# Fitting a nanobody to S-adenosylmethionine decarboxylase

How does a binder grip a surface where greasy side chains lie among polar and charged ones? It has to cover the nonpolar atoms while replacing the hydrogen bonds that buried polar groups once made with water. A helix and its neighboring strands pose this problem on the S-adenosylmethionine decarboxylase proenzyme of a Bdellovibrionales bacterium.

Target sequence: MNLDPDMSPESEEFEHLLGLHTIVEYIGAEREVIAHASALEPILLEAVRVCGATYIDHRVNQFVPYGASGVVLIAESHISFHSWPEHCYMAMDLFTCNLSMDASGAVQYVADRIGAERFESRVLKRGF

Starting nanobody: QVQLVESGGGLVQAGGSLRLSCAASGFTGNVWRMEWYRQAPGKEREGVASITYYGHGTRYADSVKGRFTISRDNAKNTVYLQMNSLKPEDTAVYYCNVNVYYLDSGNKNYWGQGTQVTVSA

In silico complex, binder last:
Amino acid sequence: MNLDPDMSPESEEFEHLLGLHTIVEYIGAEREVIAHASALEPILLEAVRVCGATYIDHRVNQFVPYGASGVVLIAESHISFHSWPEHCYMAMDLFTCNLSMDASGAVQYVADRIGAERFESRVLKRGF
Amino acid sequence: QVQLVESGGGLVQAGGSLRLSCAASGFTGNVWRMEWYRQAPGKEREGVASITYYGHGTRYADSVKGRFTISRDNAKNTVYLQMNSLKPEDTAVYYCNVNVYYLDSGNKNYWGQGTQVTVSA
Repeated sequence: MNLDPDMSPESEEFEHLLGLHTIVEYIGAEREVIAHASALEPILLEAVRVCGATYIDHRVNQFVPYGASGVVLIAESHISFHSWPEHCYMAMDLFTCNLSMDASGAVQYVADRIGAERFESRVLKRGF
Repeated sequence: QVQLVESGGGLVQAGGSLRLSCAASGFTGNVWRMEWYRQAPGKEREGVASITYYGHGTRYADSVKGRFTISRDNAKNTVYLQMNSLKPEDTAVYYCNVNVYYLDSGNKNYWGQGTQVTVSA
């Protein structure tokens, strides 16, 4: 038996891999875009189309005096977001049960439309 | 092994035009942002133009607006810089920078070796 400690950053084994959850930090985003639910809504709805997901419904909330949050329901699960215009920052997540879906296009599309200077993403495997 | 191949530099008279190209290869991620920078002798490197995959993030330095046009061919992972109405002040080594997005490991920046542009009076 050879059970050396493994220093690998993230090593997960699943008998049932059921979903992929992409977590995104958008940094240096344009305040005028991310301040308004009316500007973000069409961007997030198009992101659904870009990643090939099937739109079901959505709800978006406008904060006072600015900032927005919301959820887009897709057949594959969801996209959600929350913006902090005062920090030029938006958090987004995309969860999908379609393991062949490529979230990278949607992540990049949103970055482009909100004018992010940079973004960071992680993919969490979901299952047991 | 990521490779960036710049081309199109050279010597040109003031008022002339050049078109720079930078082809990126050797990666599996998506080329999100492609940029041109330049560095004149004795000066710090400065941004010239930037373009994102979908084109919504196109930007130019004030000194080149209206004269330079950045564009990209996403199928070839190639960025272009059309430089018109060139001035001696545009003389510099021009560098390509690409930002490659990897969904599971984030973004990485890669630099080309540069191409010389010389504009004579």

All structures and binding outcomes here are computed predictions, with no laboratory measurement behind them. Numbering runs sequentially along each chain, without an antibody scheme.

At the start, the binder's CDR2 loop surrounds target D112 with hydrogen bonds. Binder W32 in CDR1 and Y101 in CDR3 both rest against target Q108 and F119. Each round mutates the baseline, meaning the best nanobody so far.

## Round 1: T to H at position 52, L to R at position 103

Problem: What happens with histidine in CDR2 and arginine in CDR3?

Solution: The pair is predicted to bind far worse. In the baseline, binder T52 hydrogen-bonds to target D112, and binder L103 lies against target S104 and V123. The variant cannot be placed reliably. Bulk or charge may disturb these contacts, but neither mutation can be singled out.

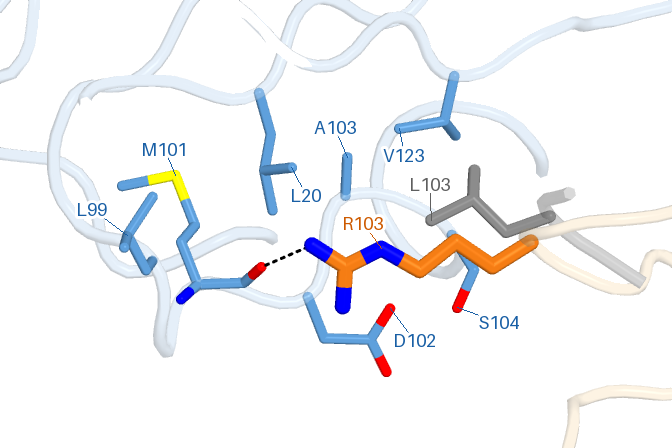
L to R at position 103, with the old side chain gray, the new one orange, and target residues including S104 and V123 blue. Each close-up shows one of several predicted models, with close polar atoms joined by dashes; some don't hold up in repeat predictions, and the text doesn't count them.

## Round 2: N to D at position 107

Problem: How does trading a CDR3 amide for an acid play out?

Solution: It comes out far behind in the prediction. Binder N107 only grazes target F119, yet the aspartate variant has no dependable pose. A charge may be costly beside that nonpolar ring, though so light a contact hardly explains the size of the loss.

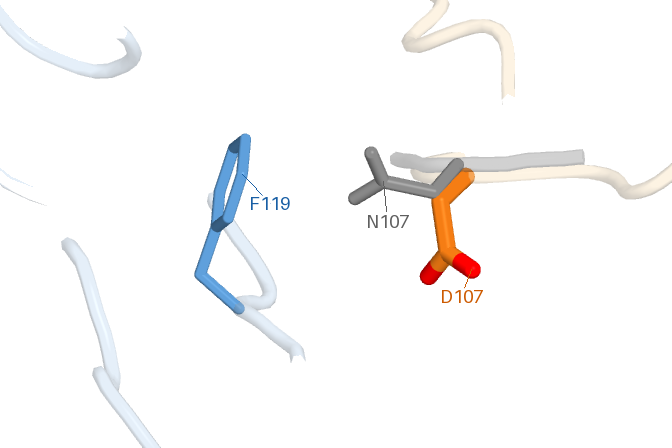
N to D at position 107, overlaid on the baseline pose beside target F119.

## Round 3: Y to E at position 101, L to A at position 103

Problem: What follows when glutamate and alanine replace two larger CDR3 residues?

Solution: Predicted binding is far worse. Binder Y101 spans target S104, V107, Q108, F119 and S121, hydrogen-bonding to the last, while binder L103 covers target V123. The variant's placement is uncertain, plausibly because the two mutations remove much of that packing surface.

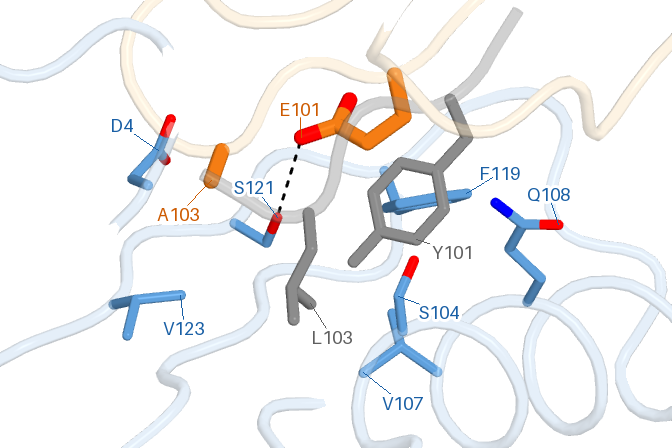
Y to E at position 101 and L to A at position 103, near target V107, F119 and V123.

## Round 4: L to Y at position 103

Problem: How does tyrosine compare with leucine in this CDR3 position?

Solution: Tyrosine comes out ahead in the prediction and enters the baseline. It keeps leucine's contacts with target S104 and V123, reaches target A103 and T22, and hydrogen-bonds to that threonine. A backbone hydrogen bond to target S121 disappears, while binder W32 gains contact with target E117. A broad ring with a polar tip seems suited to this mixed patch.

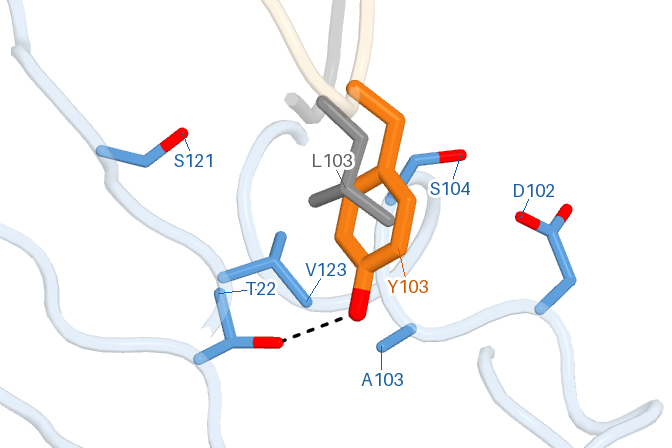
L to Y at position 103, among target T22, A103, S104 and V123.

## Round 5: Y to L at position 103, N to S at position 107

Problem: What if leucine returns to CDR3, accompanied by a serine?

Solution: This variant is predicted to bind worse. Leucine recovers the backbone bond to target S121 but gives up target T22 and A103. Serine loses asparagine's packing against target F119, and binder W32 parts from target E117 and R118. A new hydrogen bond from binder D104 to the backbone of target V123 apparently cannot compensate.

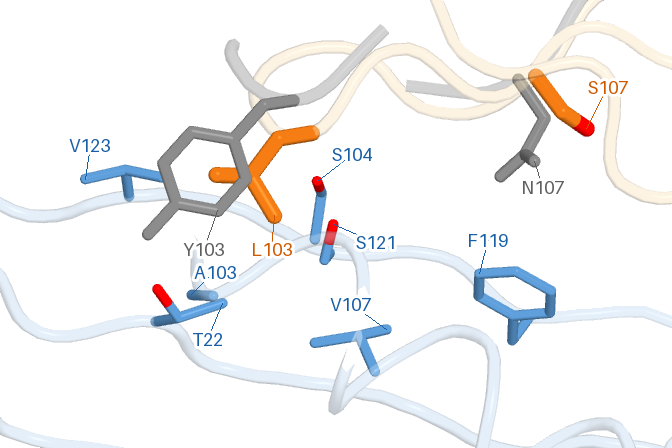
Y to L at position 103 and N to S at position 107, with target T22, F119 and V123.

## Round 6: N to D at position 30

Problem: How does an acid fare in place of this CDR1 amide?

Solution: It falls behind in the prediction. Binder N30 leans on target Q108, and aspartate keeps that contact while adding hydrogen bonds to target S104 and Q108. The contacts alone do not explain the loss. Stripping water from a carboxylate may cost more than those bonds repay.

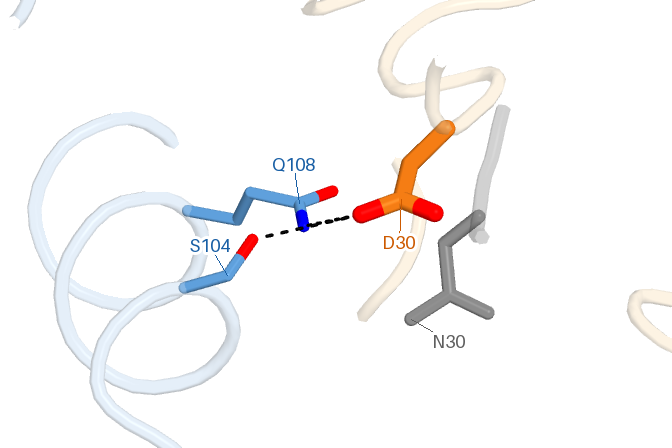
N to D at position 30, beside target S104 and Q108.

## Round 7: N to D at position 30, Y to L at position 103

Problem: What do the CDR1 aspartate and CDR3 leucine do together?

Solution: Modelled binding is worse than the baseline's. Aspartate again bonds to target S104 and Q108, and leucine again forfeits target T22 and A103. Binder D104 gains a hold on target V123, but binder N107 leaves target F119. Each substitution is disfavored separately, and combining them brings no rescue.

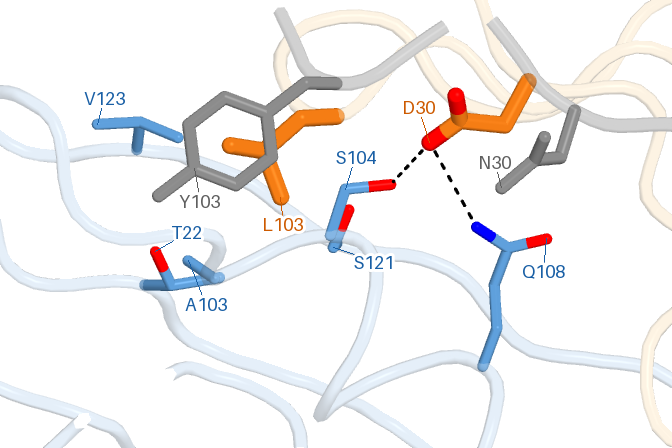
Y to L at position 103 and N to D at position 30, with target T22, S104 and Q108.

## Round 8: Y to Q at position 103

Problem: What is the effect of a flexible polar side chain at this CDR3 position?

Solution: Glutamine is predicted to bind worse. It retains only target V123, losing tyrosine's contacts with target T22, A103 and S104, although binder R59 gains a salt bridge to target E30. Polarity without the ring's reach and surface appears insufficient.

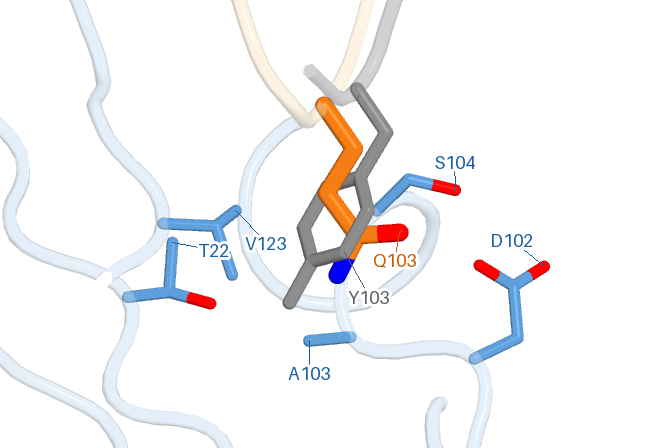
Y to Q at position 103, near target T22, S104 and V123.

## Round 9: Y to K at position 53, D to Q at position 104

Problem: What comes of adding a positive charge to CDR2 and removing a negative one from CDR3?

Solution: The pair is predicted to bind better, and both mutations carry forward. Binder position 53 skims target D112 before and after, with lysine also brushing target Q108. Binder position 104 stays in faint contact with target V123. These contacts explain little. A more positive binder may suit the acidic target, but neither mutation earns the credit alone.

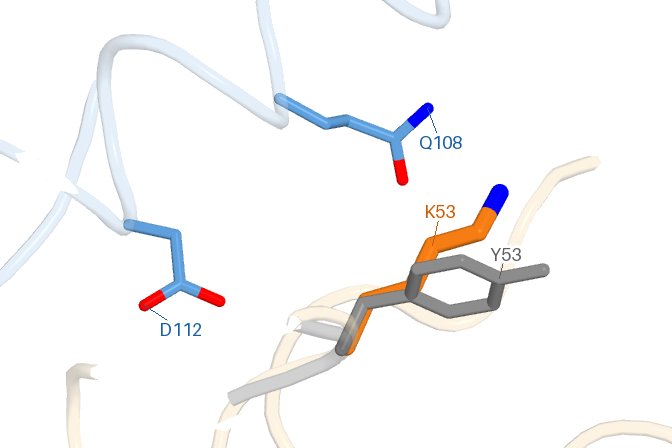
Y to K at position 53, near target Q108 and D112.

## Round 10: V to K at position 31

Problem: How does a lysine fare in CDR1?

Solution: The prediction puts it far behind. Binder V31 scarcely meets target Q108, and the variant has no trustworthy pose, so contacts offer no explanation. Valine might support the loop that presents binder W32. Positive charge evidently does not help everywhere.

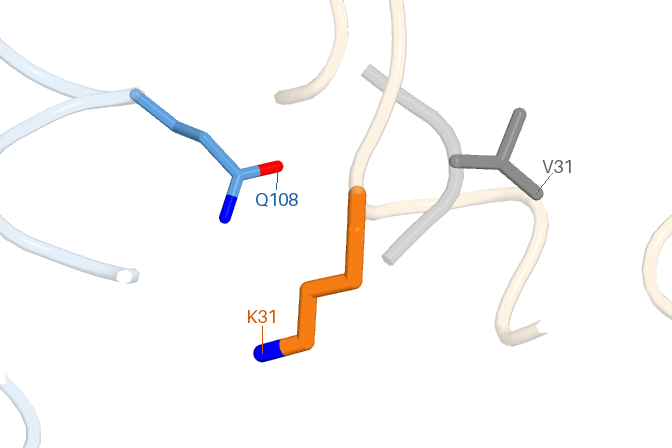
V to K at position 31, overlaid on the baseline pose beside target Q108.

## Round 11: Y to H at position 101

Problem: What happens with a smaller, more polar ring at this CDR3 position?

Solution: Histidine is predicted to bind far worse. It keeps the hydrogen bond to target S121 and adds one to target S104, but loses tyrosine's packing against target V107 and S121. Tyrosine's particular size and shape seem to matter more than an extra bond.

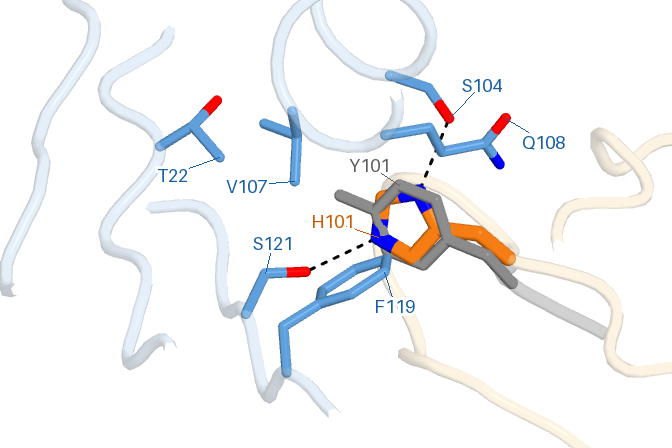
Y to H at position 101, among target S104, V107, F119 and S121.

## Round 12: Y to S at position 101, Y to F at position 103

Problem: What if one CDR3 tyrosine keeps only a hydroxyl and the other only its ring?

Solution: The design lands far behind in the prediction. The baseline tyrosines hydrogen-bond to target S121 and T22 and cover the surrounding surface, whereas the variant cannot be positioned with confidence. Serine probably leaves a gap, and phenylalanine lacks the bonding hydroxyl, but their separate costs are unknown.

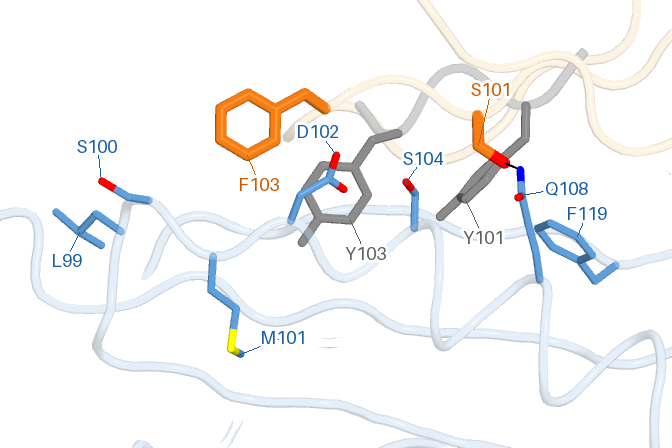
Y to S at position 101 and Y to F at position 103, with target S104, Q108 and F119.

## Round 13: N to E at position 30, Y to W at position 101

Problem: How do a CDR1 glutamate and a larger CDR3 ring perform?

Solution: Together they are predicted to bind far worse. Tryptophan keeps all of tyrosine's partners, and glutamate adds hydrogen bonds to target S104 and Q108. However, binder W32 loses its packing with target R118, as does binder Y103 with target T22. The larger ring may displace its neighbors, or the acid may be costly to bury.

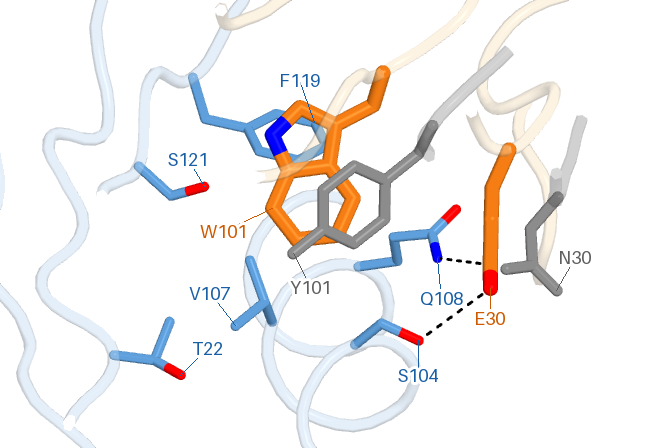
Y to W at position 101 and N to E at position 30, near target S104, Q108 and F119.

## Round 14: S to Y at position 105

Problem: What results when a small CDR3 serine becomes tyrosine?

Solution: The mutation moves ahead in the prediction and joins the baseline. Serine has no lasting partner, while tyrosine rests against target D6 in the N-terminal loop. Binder V2 also gains contact with target N2 and D4, including a backbone hydrogen bond to the former. The wider footprint seems to outweigh a lost bond between binder G55 and target D112.

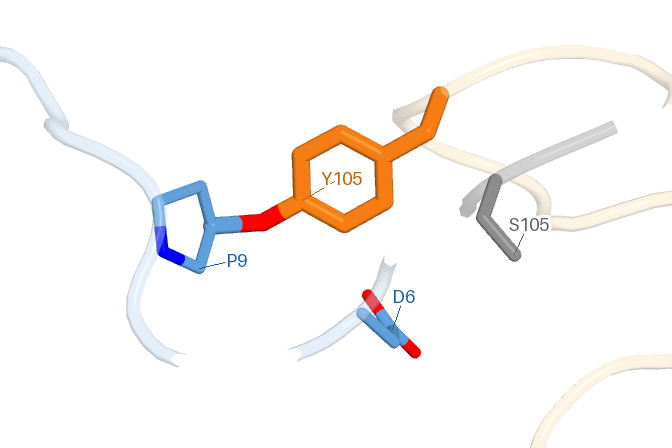
S to Y at position 105, beside target D6 and P9.

## Round 15: Y to L at position 103, N to Q at position 107

Problem: How does leucine fare alongside a longer CDR3 amide?

Solution: Computed binding is far worse. Glutamine stays against target F119 and adds a hydrogen bond to its backbone, but leucine surrenders target T22 and A103. Binder V2 also releases target N2 and D4. Losses in two regions may account for the large drop.

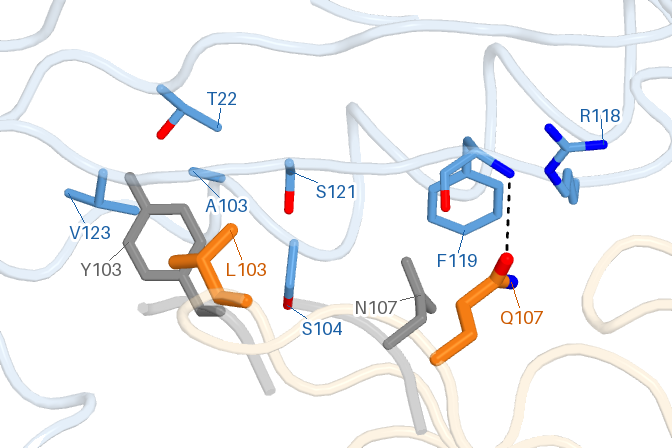
Y to L at position 103 and N to Q at position 107, with target T22, F119 and V123.

## Round 16: V to Q at position 31, Y to K at position 105

Problem: What do glutamine in CDR1 and lysine in CDR3 bring?

Solution: They come out far behind in the prediction. Lysine replaces the ring lying against target D6, and glutamine replaces a valine that merely brushes target Q108. With no reliable pose, a salt bridge to the aspartate cannot be assumed. Round 10 makes the valine's loss a suspect, though either mutation could be responsible.

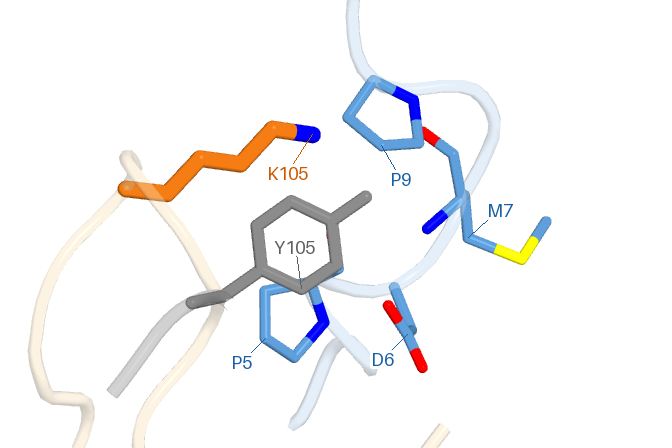
Y to K at position 105, overlaid on the baseline pose near target P5, D6, M7 and P9.

## Round 17: T to K at position 52

Problem: How does lysine compare with this CDR2 threonine?

Solution: Lysine is predicted to bind worse. Threonine hydrogen-bonds to target D112, whereas lysine lies against that acid and bonds to the backbone of target A116, forming no salt bridge. Binder V2 and T28 also lose some contacts with the target's N-terminal loop. Lysine may simply be too long here.

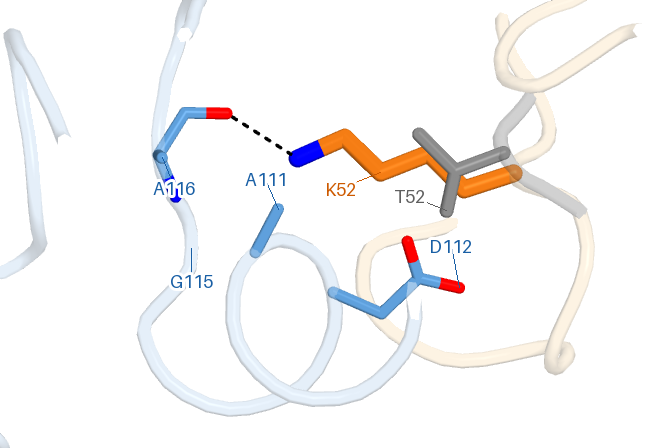
T to K at position 52, near target D112 and A116.

## Round 18: G to R at position 26, K to Y at position 108

Problem: What is the effect of arginine in CDR1 with tyrosine in CDR3?

Solution: The prediction is about level, so the baseline stands. Binder position 26 grazes target D4 either way, and both side chains at binder position 108 rest on target P5. Gains elsewhere, including contacts with target L3 and M7, may offset the loss of binder V2 and T28 contacts with target D4.

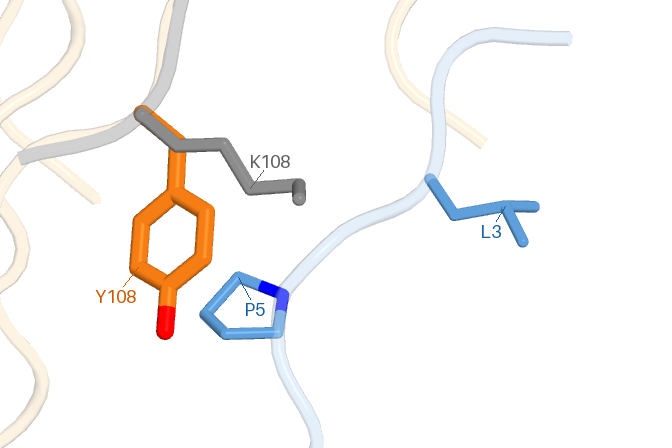
K to Y at position 108, beside target L3 and P5.

## The resulting nanobody

The best design carries Y to K at position 53, L to Y at position 103, D to Q at position 104 and S to Y at position 105. It is predicted to bind far better than the start, with moderate confidence in the modelled interface.

Final sequence: QVQLVESGGGLVQAGGSLRLSCAASGFTGNVWRMEWYRQAPGKEREGVASITKYGHGTRYADSVKGRFTISRDNAKNTVYLQMNSLKPEDTAVYYCNVNVYYYQYGNKNYWGQGTQVTVSA

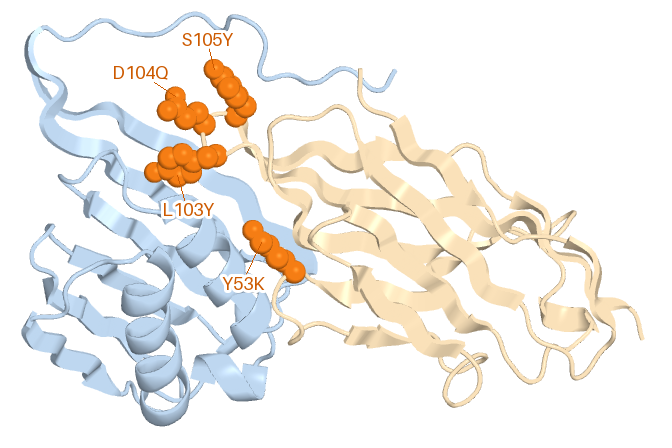
The final complex, with the target pale blue, the binder pale orange and side chains that differ from the start as orange spheres.

## What this target wants

The predictions favor tyrosines along CDR3, whose rings supply packing and whose hydroxyls can meet polar neighbors. Binder Y101 spans target V107, F119 and S121, and binder Y103 reaches target T22 while covering target V123. Binder Y105 extends onto the target's N-terminal loop, alongside binder V2, T28, Y102 and Y110.

On the helix, the favored design keeps the large ring of binder W32 against target Q108 and A111, and the short hydroxyl side chain of binder T52 bonded to target D112. The predictions also prefer valine at binder position 31, neutral asparagines at binder positions 30 and 107, and binder K53 and Q104 as a pair.

They argue against replacing the tyrosines at binder positions 101 and 103, putting acids at binder positions 30 or 107, and putting lysine at binder positions 31 or 52. In these models, an added hydrogen bond seldom makes up for lost packing.